The surface this antibody Fv covers on the ribonuclease P protein component from Planctomycetota is mostly helical, with charged side chains surrounding small nonpolar patches and loops completing the site. All the structures and binding outcomes here come from computation, not measurement.

Target: MKKNGHPKSARLCAGADFKAVLEHKLFARNGLMTLYAKPNADKKTRFGVSVSSKTASAVGRNRLKRLSREAFRLNRDAVRSNFDYLIIFSPLLSRSKSCDINKLSLKDVRGSFLELLERIYKRIEN

Starting antibody: VH: EVQLVESGGGLVQPGGSLRLSCAASGFDFNEGRIHWVRQAPGKGLEWVASIFAFPPSTSYADSVKGRFTISADTSKNTAYLQMNSLRAEDTAVYYCARGVFMVTKSKRLSLYIDYWGQGTLVTVSS VL: DIQMTQSPSSLSASVGDRVTITCRASQSIGRDLAWYQQKPGKAPKLLIYSASNLASGVPSRFSGSRSGTDFTLTISSLQPEDFATYYCQQTDYYTSTFGQGTKVEIK

Folding the sequences together gives this model.
């Protein structure tokens, strides 16, 4: 099954893969999400998204995942190969006064993703 | 076409307060960082503050910490600088500026100011 | 805080001259440095990002380079429209600082 449409793109789908990325402990966080990264040996980029049921309804979770995958896809020129990436949305979003999760746009998610990606890469470079 | 229009400058007494606005058109604040940079008459540029608009993430120069607050309203595409406890040395032209992500061919990702507004003059004088 | 020490504070040069402006960071900043041009009464304009990358629409006579914590802006053949003050900026995520500026005057 060619889910998400790209032979060069790979989803980070297995729970063991999520656990490995989380345990590598290379991450950056803001009020919307945490972005994790882990080098991999495969020279392929993989991308996963996690949204807990505490964050949003099933429809809202699927929307956030779709927005995140689209933000990743549209910014491939900024994304380094040979890493696994994982976005985890903050569970506190469902209680946020400053964030209406149902009104999040692709621009919001993309901006947040690029901010966190820059911070991760600066940690590697420095 | 990108535009940044500052407003709210004027004459204020030491210890007073003033609120600057920066209205943007031609891009969304969600896609980068908004900066305030000031320039005293006949002097160089001094960075003051910056914000990612959503979710908010702020930074301040030491010279203004505790006195100035940067904020943004993404629904109005407008950033603000609330200036309290003003001093004579705060007299300057205040520029609003857009920071965008730029990527080199080696996939270095960082924010750079690529567009500046015209500035608004703040004069702090008894 | 990172200090950016820019030199010279001013210079005079003739049209056609090669002009060099330097900026030194007080600690390592990698390539996180930009150069700006500011003409009197105008807002600054980006020339160089990431130490050596030319911004869109900037003439090829401008170039930037890095050696350790030393950064250089070069104008290979000065033109009349290059009368301006030039600033370096370190662009660290948490804070940002500008150099003191270099005023370029044409003789």
């Amino acid at each position: 099954m060619k889910k998400n449409g790209h032979p060069k793109s790979a989803r980070l789908c297995a729970g063991a893969d999520f656990k490995a990325v989380l345990e590598h402990k290379l991450f950056a966080r803001n009020g919307l999400m945490t972005l994790y990264a882990k080098p991999n040996a495969d020279k392929k980029t993989r991308f996963g998204v996690s949204v807990s049921s505490k964050t949003a309804s099933a429809v809202g979770r699927n929307r956030l995942k779709r927005l995140s995958r689209e933000a990743f896809r549209l910014n491939r020129d900024a994304v380094r190969s040979n890493f696994d990436y994982l976005i985890i949305f903050s569970p506190l979003l469902s209680r946020s006064k400053s964030c209406d999760i149902n009104k999040l746009s692709l621009k919001d998610v993309r901006g947040s993703f690029l901010e966190l990606l820059e911070r991760i890469y600066k940690r590697i470079e420095n | 076409e990108v535009q940044l229009v500052e407003s709210g400058g004027g004459l204020v007494q030491p210890g007073g307060s003033l609120r600057l606005s920066c209205a943007a058109s031609g891009f969304d604040f969600n896609e980068g960082r908004i900066h305030w940079v000031r320039q005293a008459p006949g002097k160089g540029l001094e960075w003051v503050a910056s914000i990612f608009a959503f979710p908010p993430s702020t930074s301040y120069a030491d010279s203004v910490k505790g006195r100035f607050t940067i904020s943004a309203d993404t629904s109005k595409n407008t950033a603000y600088l609330q200036m309290n406890s003003l001093r004579a040395e705060d007299t300057a032209v205040y520029y609003c500026a857009r920071g965008v992500f730029m990527v080199t061919k080696s996939k270095r990702l960082s924010l750079y100011i690529d567009y500046w507004g015209q500035g608004t003059l703040v004069t702090v004088s008894s | 805080d990172i200090q950016m020490t820019q030199s010279p504070s001013s210079l005079s040069a003739s049209v056609g001259d090669r002009v060099t402006i330097t900026c030194r960071a007080s600690q390592s900043i990698g390539r996180d440095l930009a150069w700006y041009q500011q003409k009197p009464g105008k807002a600054p304009k980006l020339l160089i990002y990431s130490a050596s990358n030319l911004a869109s629409g900037v003439p090829s006579r401008f170039s930037g380079s890095r050696s350790g914590t030393d950064f250089t802006l070069t104008i290979s053949s000065l033109q009349p429209e290059d009368f301006a003050t030039y600033y370096c900026q370190q662009t660290d995520y948490y804070t940002s600082t500008f150099g003191q500026g270099t005023k370029v005057e044409i003789k």

Numbering runs sequentially along each chain, not by an antibody scheme. Heavy-chain CDR-H1 meets target K107 and D108, CDR-H2 reaches the target loops, and CDR-H3 spans target R76 to R80 and L114 to E125. Light-chain loops sit by target E115, R119 and K122. Each mutant is compared with the current lead, initially this starting antibody.

Does heavy-chain K107Q reduce binding to the target?

Result: Yes, it sharply reduces predicted binding. This CDR-H3 lysine hydrogen-bonds to the backbone of target R76 and V79 and rests against R80. Glutamine is shorter and uncharged, so it may serve those backbone carbonyls poorly, though the mutant cannot be placed reliably enough to tell.

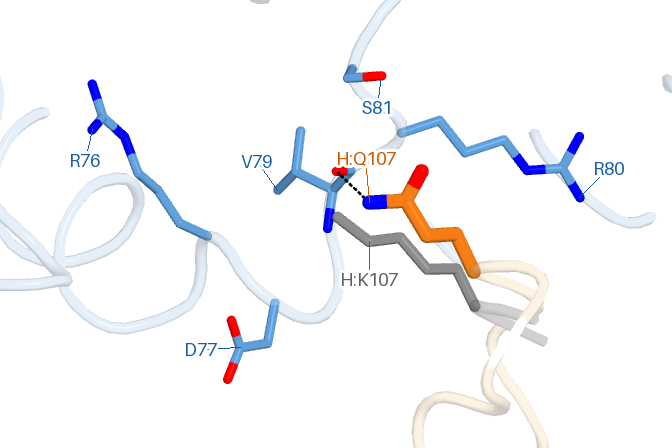
Heavy-chain K107Q near target R76, V79 and R80, with the old side chain gray, the new one orange and target residues blue. In every panel, a dashed line is a polar contact in that particular model; only those that persist from model to model count as bonds in the text.

Does heavy-chain E31D strengthen binding?

Result: No, modelled binding gets much weaker. The CDR-H1 glutamate only grazes target K107 and R110. Aspartate keeps the charge with one carbon less reach, yet no dependable complex emerges. Such faint contacts do not explain so large a loss.

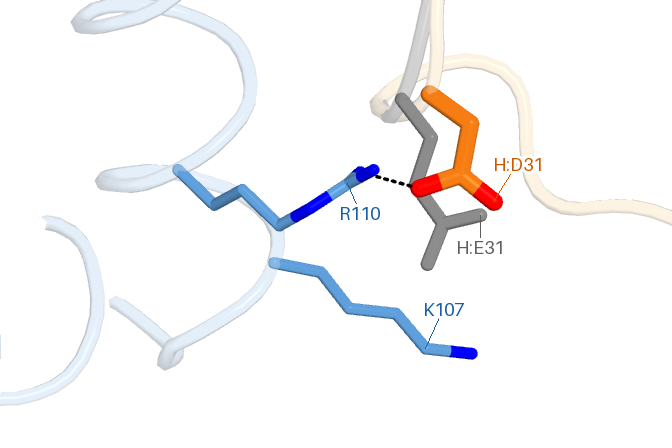
Heavy-chain E31D beside target K107 and R110.

Would you say the heavy-chain F54I mutant binds less or more avidly than the current lead?

Result: Less avidly, by prediction. In CDR-H2, phenylalanine lies against target C99, L104 and D108. The mutant's placement is uncertain, but a branched isoleucine plausibly covers this patch less well than a flat ring.

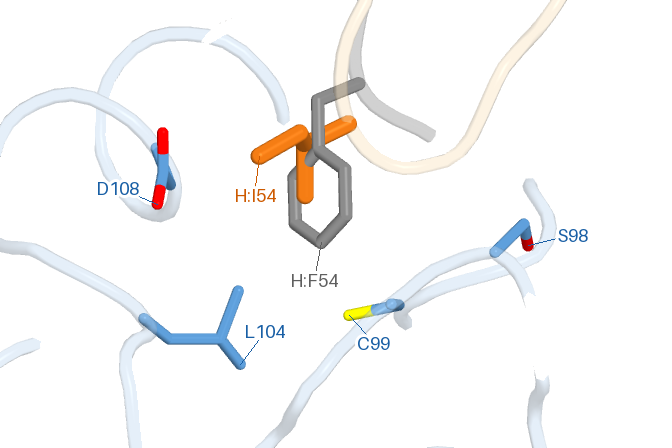
Heavy-chain F54I with target C99, L104 and D108.

After light-chain T91N, does the antibody attach better than before?

Result: Yes, it is predicted to attach better, and this mutant becomes the current lead. The CDR-L3 threonine brushes target K122, while asparagine makes no lasting target contact. Elsewhere, heavy-chain E31 gains a salt bridge to target K107, so the benefit may be indirect.

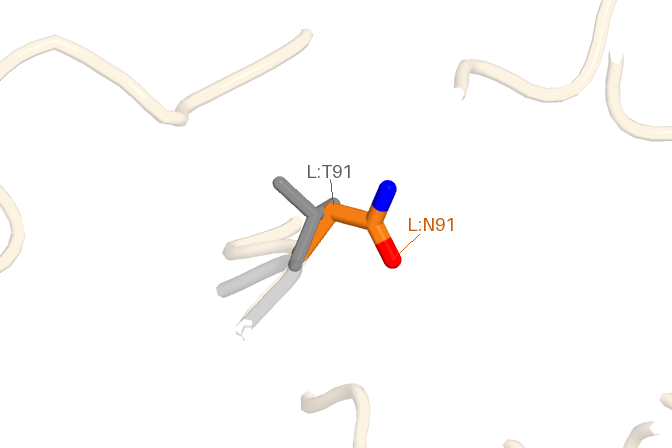
Light-chain T91N, with no target residue close enough to draw.

Does heavy-chain Y112T improve binding, or is it a liability?

Result: It is a serious liability in the computation. This CDR-H3 tyrosine has no stable contact with the target, so contacts cannot explain why threonine leaves the antibody without a convincing fit. Perhaps the ring supports the shape of the loop.

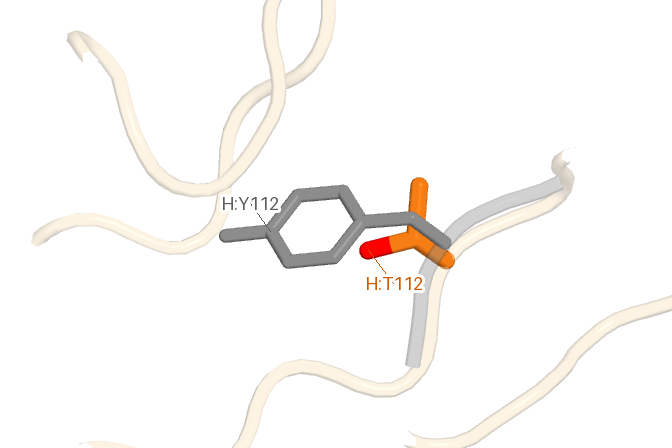
Heavy-chain Y112T, with no target residue near enough to show.

Does heavy-chain F101V reduce binding?

Result: Yes, computed binding falls steeply. The CDR-H3 phenylalanine presses on target L114, E115 and E118, along one face of a helix. With valine, no trustworthy arrangement appears, possibly because it is too small to span the leucine and the glutamates' carbon stems.

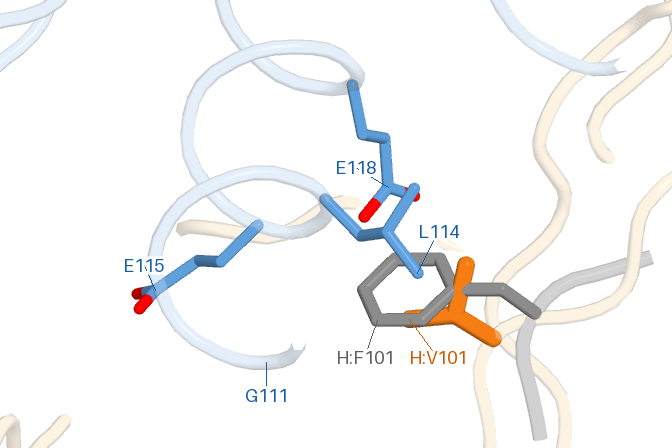
Heavy-chain F101V facing target L114, E115 and E118.

Does heavy-chain L111N strengthen binding?

Result: Yes, it strengthens predicted binding, and the swap is carried forward. In the current lead, this CDR-H3 leucine hardly reaches target E118. Asparagine restores a backbone hydrogen bond to it that the starting antibody also makes. Since the bond uses the main chain, the new side chain may help by settling the loop.

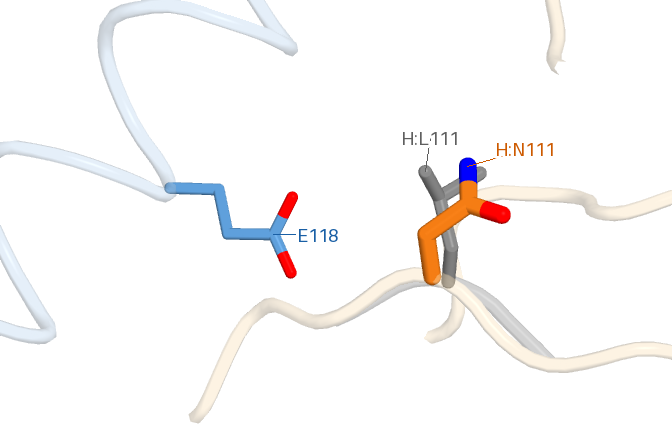
Heavy-chain L111N next to target E118.

Can you tell me whether light-chain D92F + S96Y binds less or more avidly than the current lead?

Result: More avidly, as modelled, and both CDR-L3 swaps join the lead. At position 92, aspartate only skims target K122, whereas phenylalanine packs against it, plausibly along the lysine's carbon chain. Neither residue at 96 holds a target contact, and light-chain Y93 loses its packing on target R119. Neither swap is tested alone, so the credit belongs to the pair.

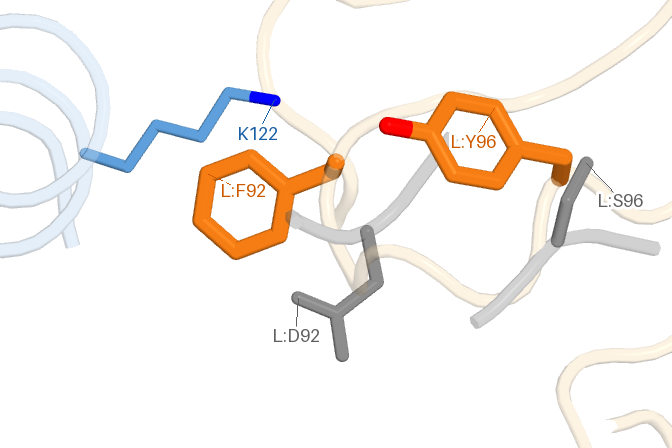
Light-chain D92F + S96Y with target K122.

Could you say whether the antibody attaches better after heavy-chain E31I?

Result: No, it is expected to attach about as before, so the lead keeps glutamate. That glutamate now scarcely touches target K107, while isoleucine nestles against K107, R110 and G111. Heavy-chain K107 also gains contacts with target D77 and A78, but light-chain F92 comes off target K122. The gains and the loss may cancel.

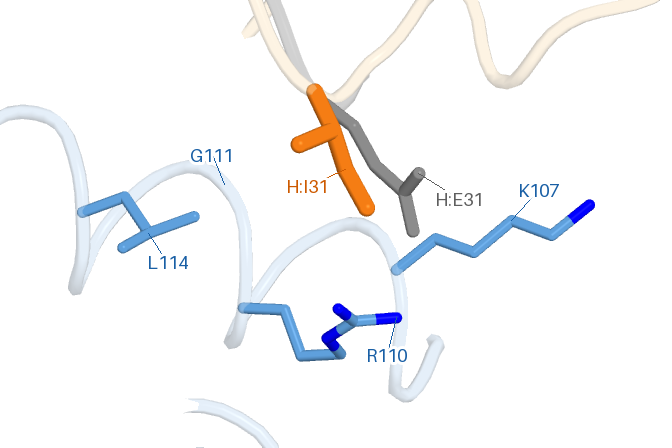
Heavy-chain E31I among target K107, R110 and G111.

Does heavy-chain F101W + R108K improve binding, or is it a liability?

Result: Neither; the pair is predicted to be neutral and is not kept. Tryptophan retains the ring's packing on target L114, E115 and E118 and adds a hydrogen bond to E118. Also in CDR-H3, lysine preserves arginine's salt bridge to target E125 but sits near the positive R80. That repulsion might offset the added bond.

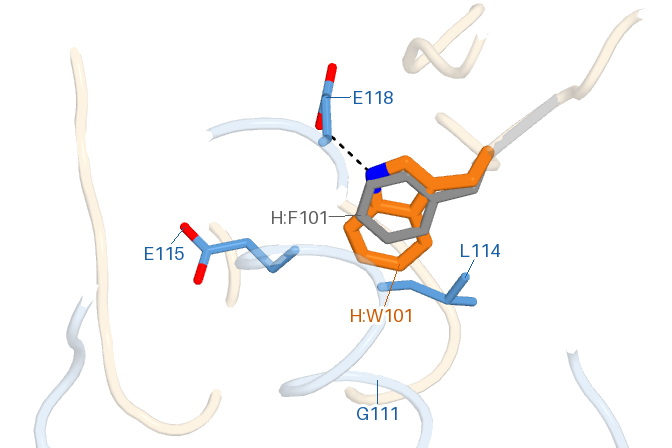
Heavy-chain F101W alongside target L114, E115 and E118.

Does heavy-chain P56V reduce binding?

Result: No, modelled binding holds, and the lead stays unchanged. Neither proline nor valine steadily engages the target from this CDR-H2 position, and the loop apparently manages without proline's rigidity here.

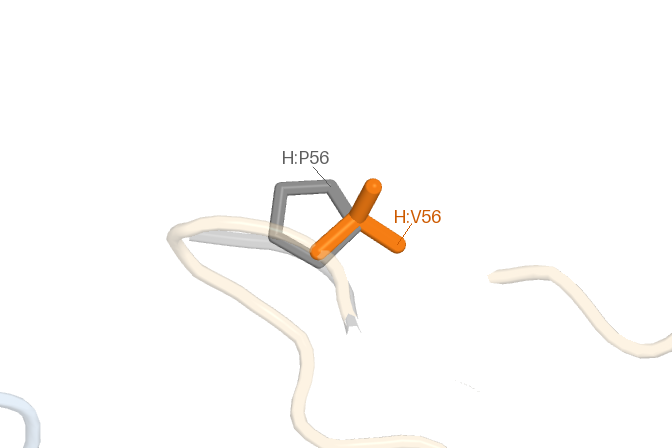
Heavy-chain P56V, with no target residue within drawing range.

Does heavy-chain K107L strengthen binding?

Result: No, computed binding gets weaker. Lysine hydrogen-bonds to target R76, V79 and R80 and leans on D77, V79 and R80. Leucine keeps only the packing on R80, while target K122 loses its hydrogen bond with heavy-chain S110 and its salt bridge with light-chain D32. Taken with glutamine, this suggests the site prefers a long side chain with a positive tip.

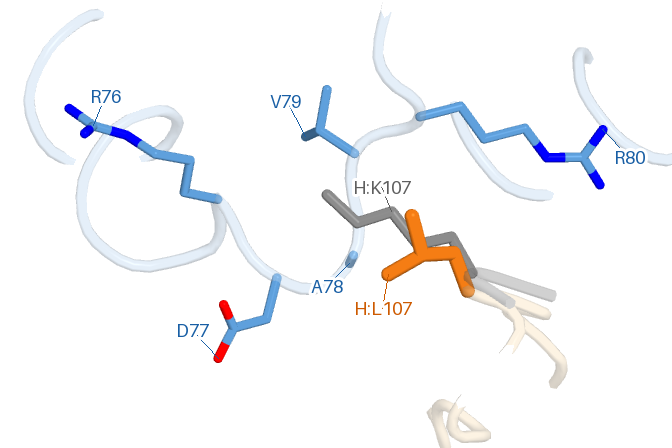
Heavy-chain K107L beside target R76 through R80.

Does the heavy-chain F54H + L109R mutant bind less or more avidly than the current lead?

Result: Far less avidly, by prediction. Phenylalanine covers target C99, L104 and D108, and the CDR-H3 leucine tucks against target L117, E118 and Y121. The mutant has no reliable placement. Both swaps bring polarity to packing sites, a plausible cost, but their effects cannot be separated.

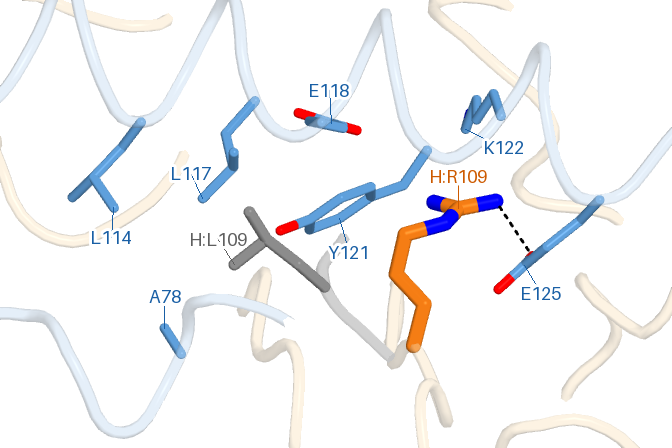
Heavy-chain L109R near target L117, E118, Y121 and K122.

Would you expect the antibody to attach better after heavy-chain N30Q + L109N?

Result: No, it attaches much less well in the model. In CDR-H1, glutamine still rests on target K107 but loses the hydrogen bond to D108. Asparagine at 109 keeps target Y121 and adds a backbone hydrogen bond to N126, but gives up L117 and E118. The antibody shifts, with CDR-H2 trading target G31, L32 and C99 for new contacts at S112, L114 and E115. Either swap could be responsible.

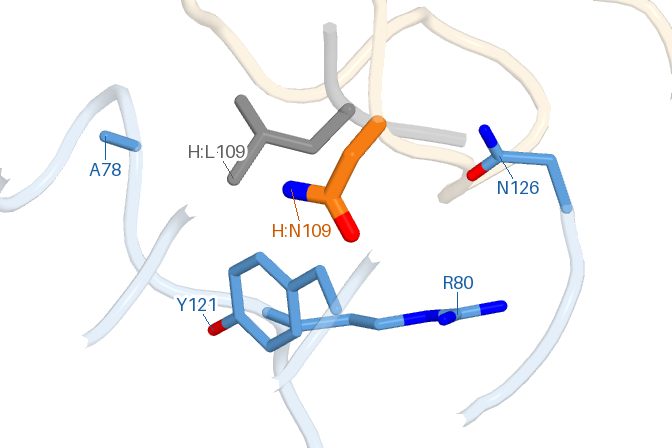
Heavy-chain L109N near target A78, R80, Y121 and N126, with the old antibody laid onto the new pose.

The best design overall carries heavy-chain L111N and light-chain T91N + D92F + S96Y. It is predicted to bind far better than the start, with a confidently modelled interface.

Final antibody: VH: EVQLVESGGGLVQPGGSLRLSCAASGFDFNEGRIHWVRQAPGKGLEWVASIFAFPPSTSYADSVKGRFTISADTSKNTAYLQMNSLRAEDTAVYYCARGVFMVTKSKRLSNYIDYWGQGTLVTVSS VL: DIQMTQSPSSLSASVGDRVTITCRASQSIGRDLAWYQQKPGKAPKLLIYSASNLASGVPSRFSGSRSGTDFTLTISSLQPEDFATYYCQQNFYYTYTFGQGTKVEIK

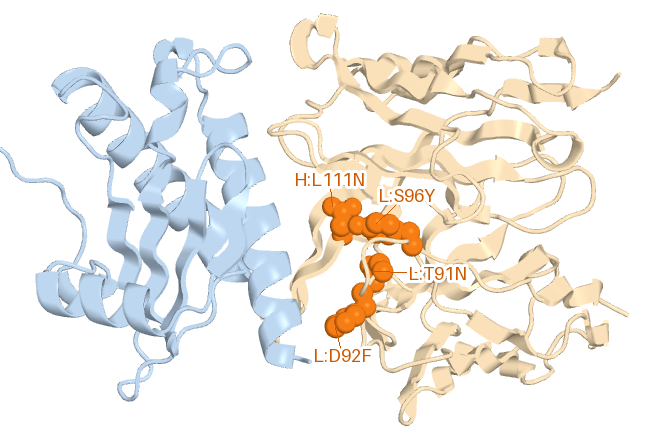
The whole final complex, target pale blue and antibody pale orange, with side chains that differ from the start as orange spheres.

So what does this target want? The predictions favor aromatic rings at heavy-chain 54, over target C99 and L104, and at heavy-chain 101, over target L114, E115 and E118. They favor lysine at heavy-chain 107 for the target backbone at R76 and V79, and probably leucine at heavy-chain 109, though it is replaced only in paired swaps. Around target E118 and K122, they favor hydrogen bonds from heavy-chain S110 and the backbones of heavy-chain N111 and light-chain N91, a salt bridge from light-chain D32, and packing from light-chain F92, introduced together with Y96.

They argue against shrinking the heavy-chain rings, removing that lysine's charge, or making the packing positions polar. Even residues with little target contact call for care: heavy-chain 56 accepts valine and 31 accepts isoleucine, but aspartate at 31 and threonine at 112 each carry a large predicted cost.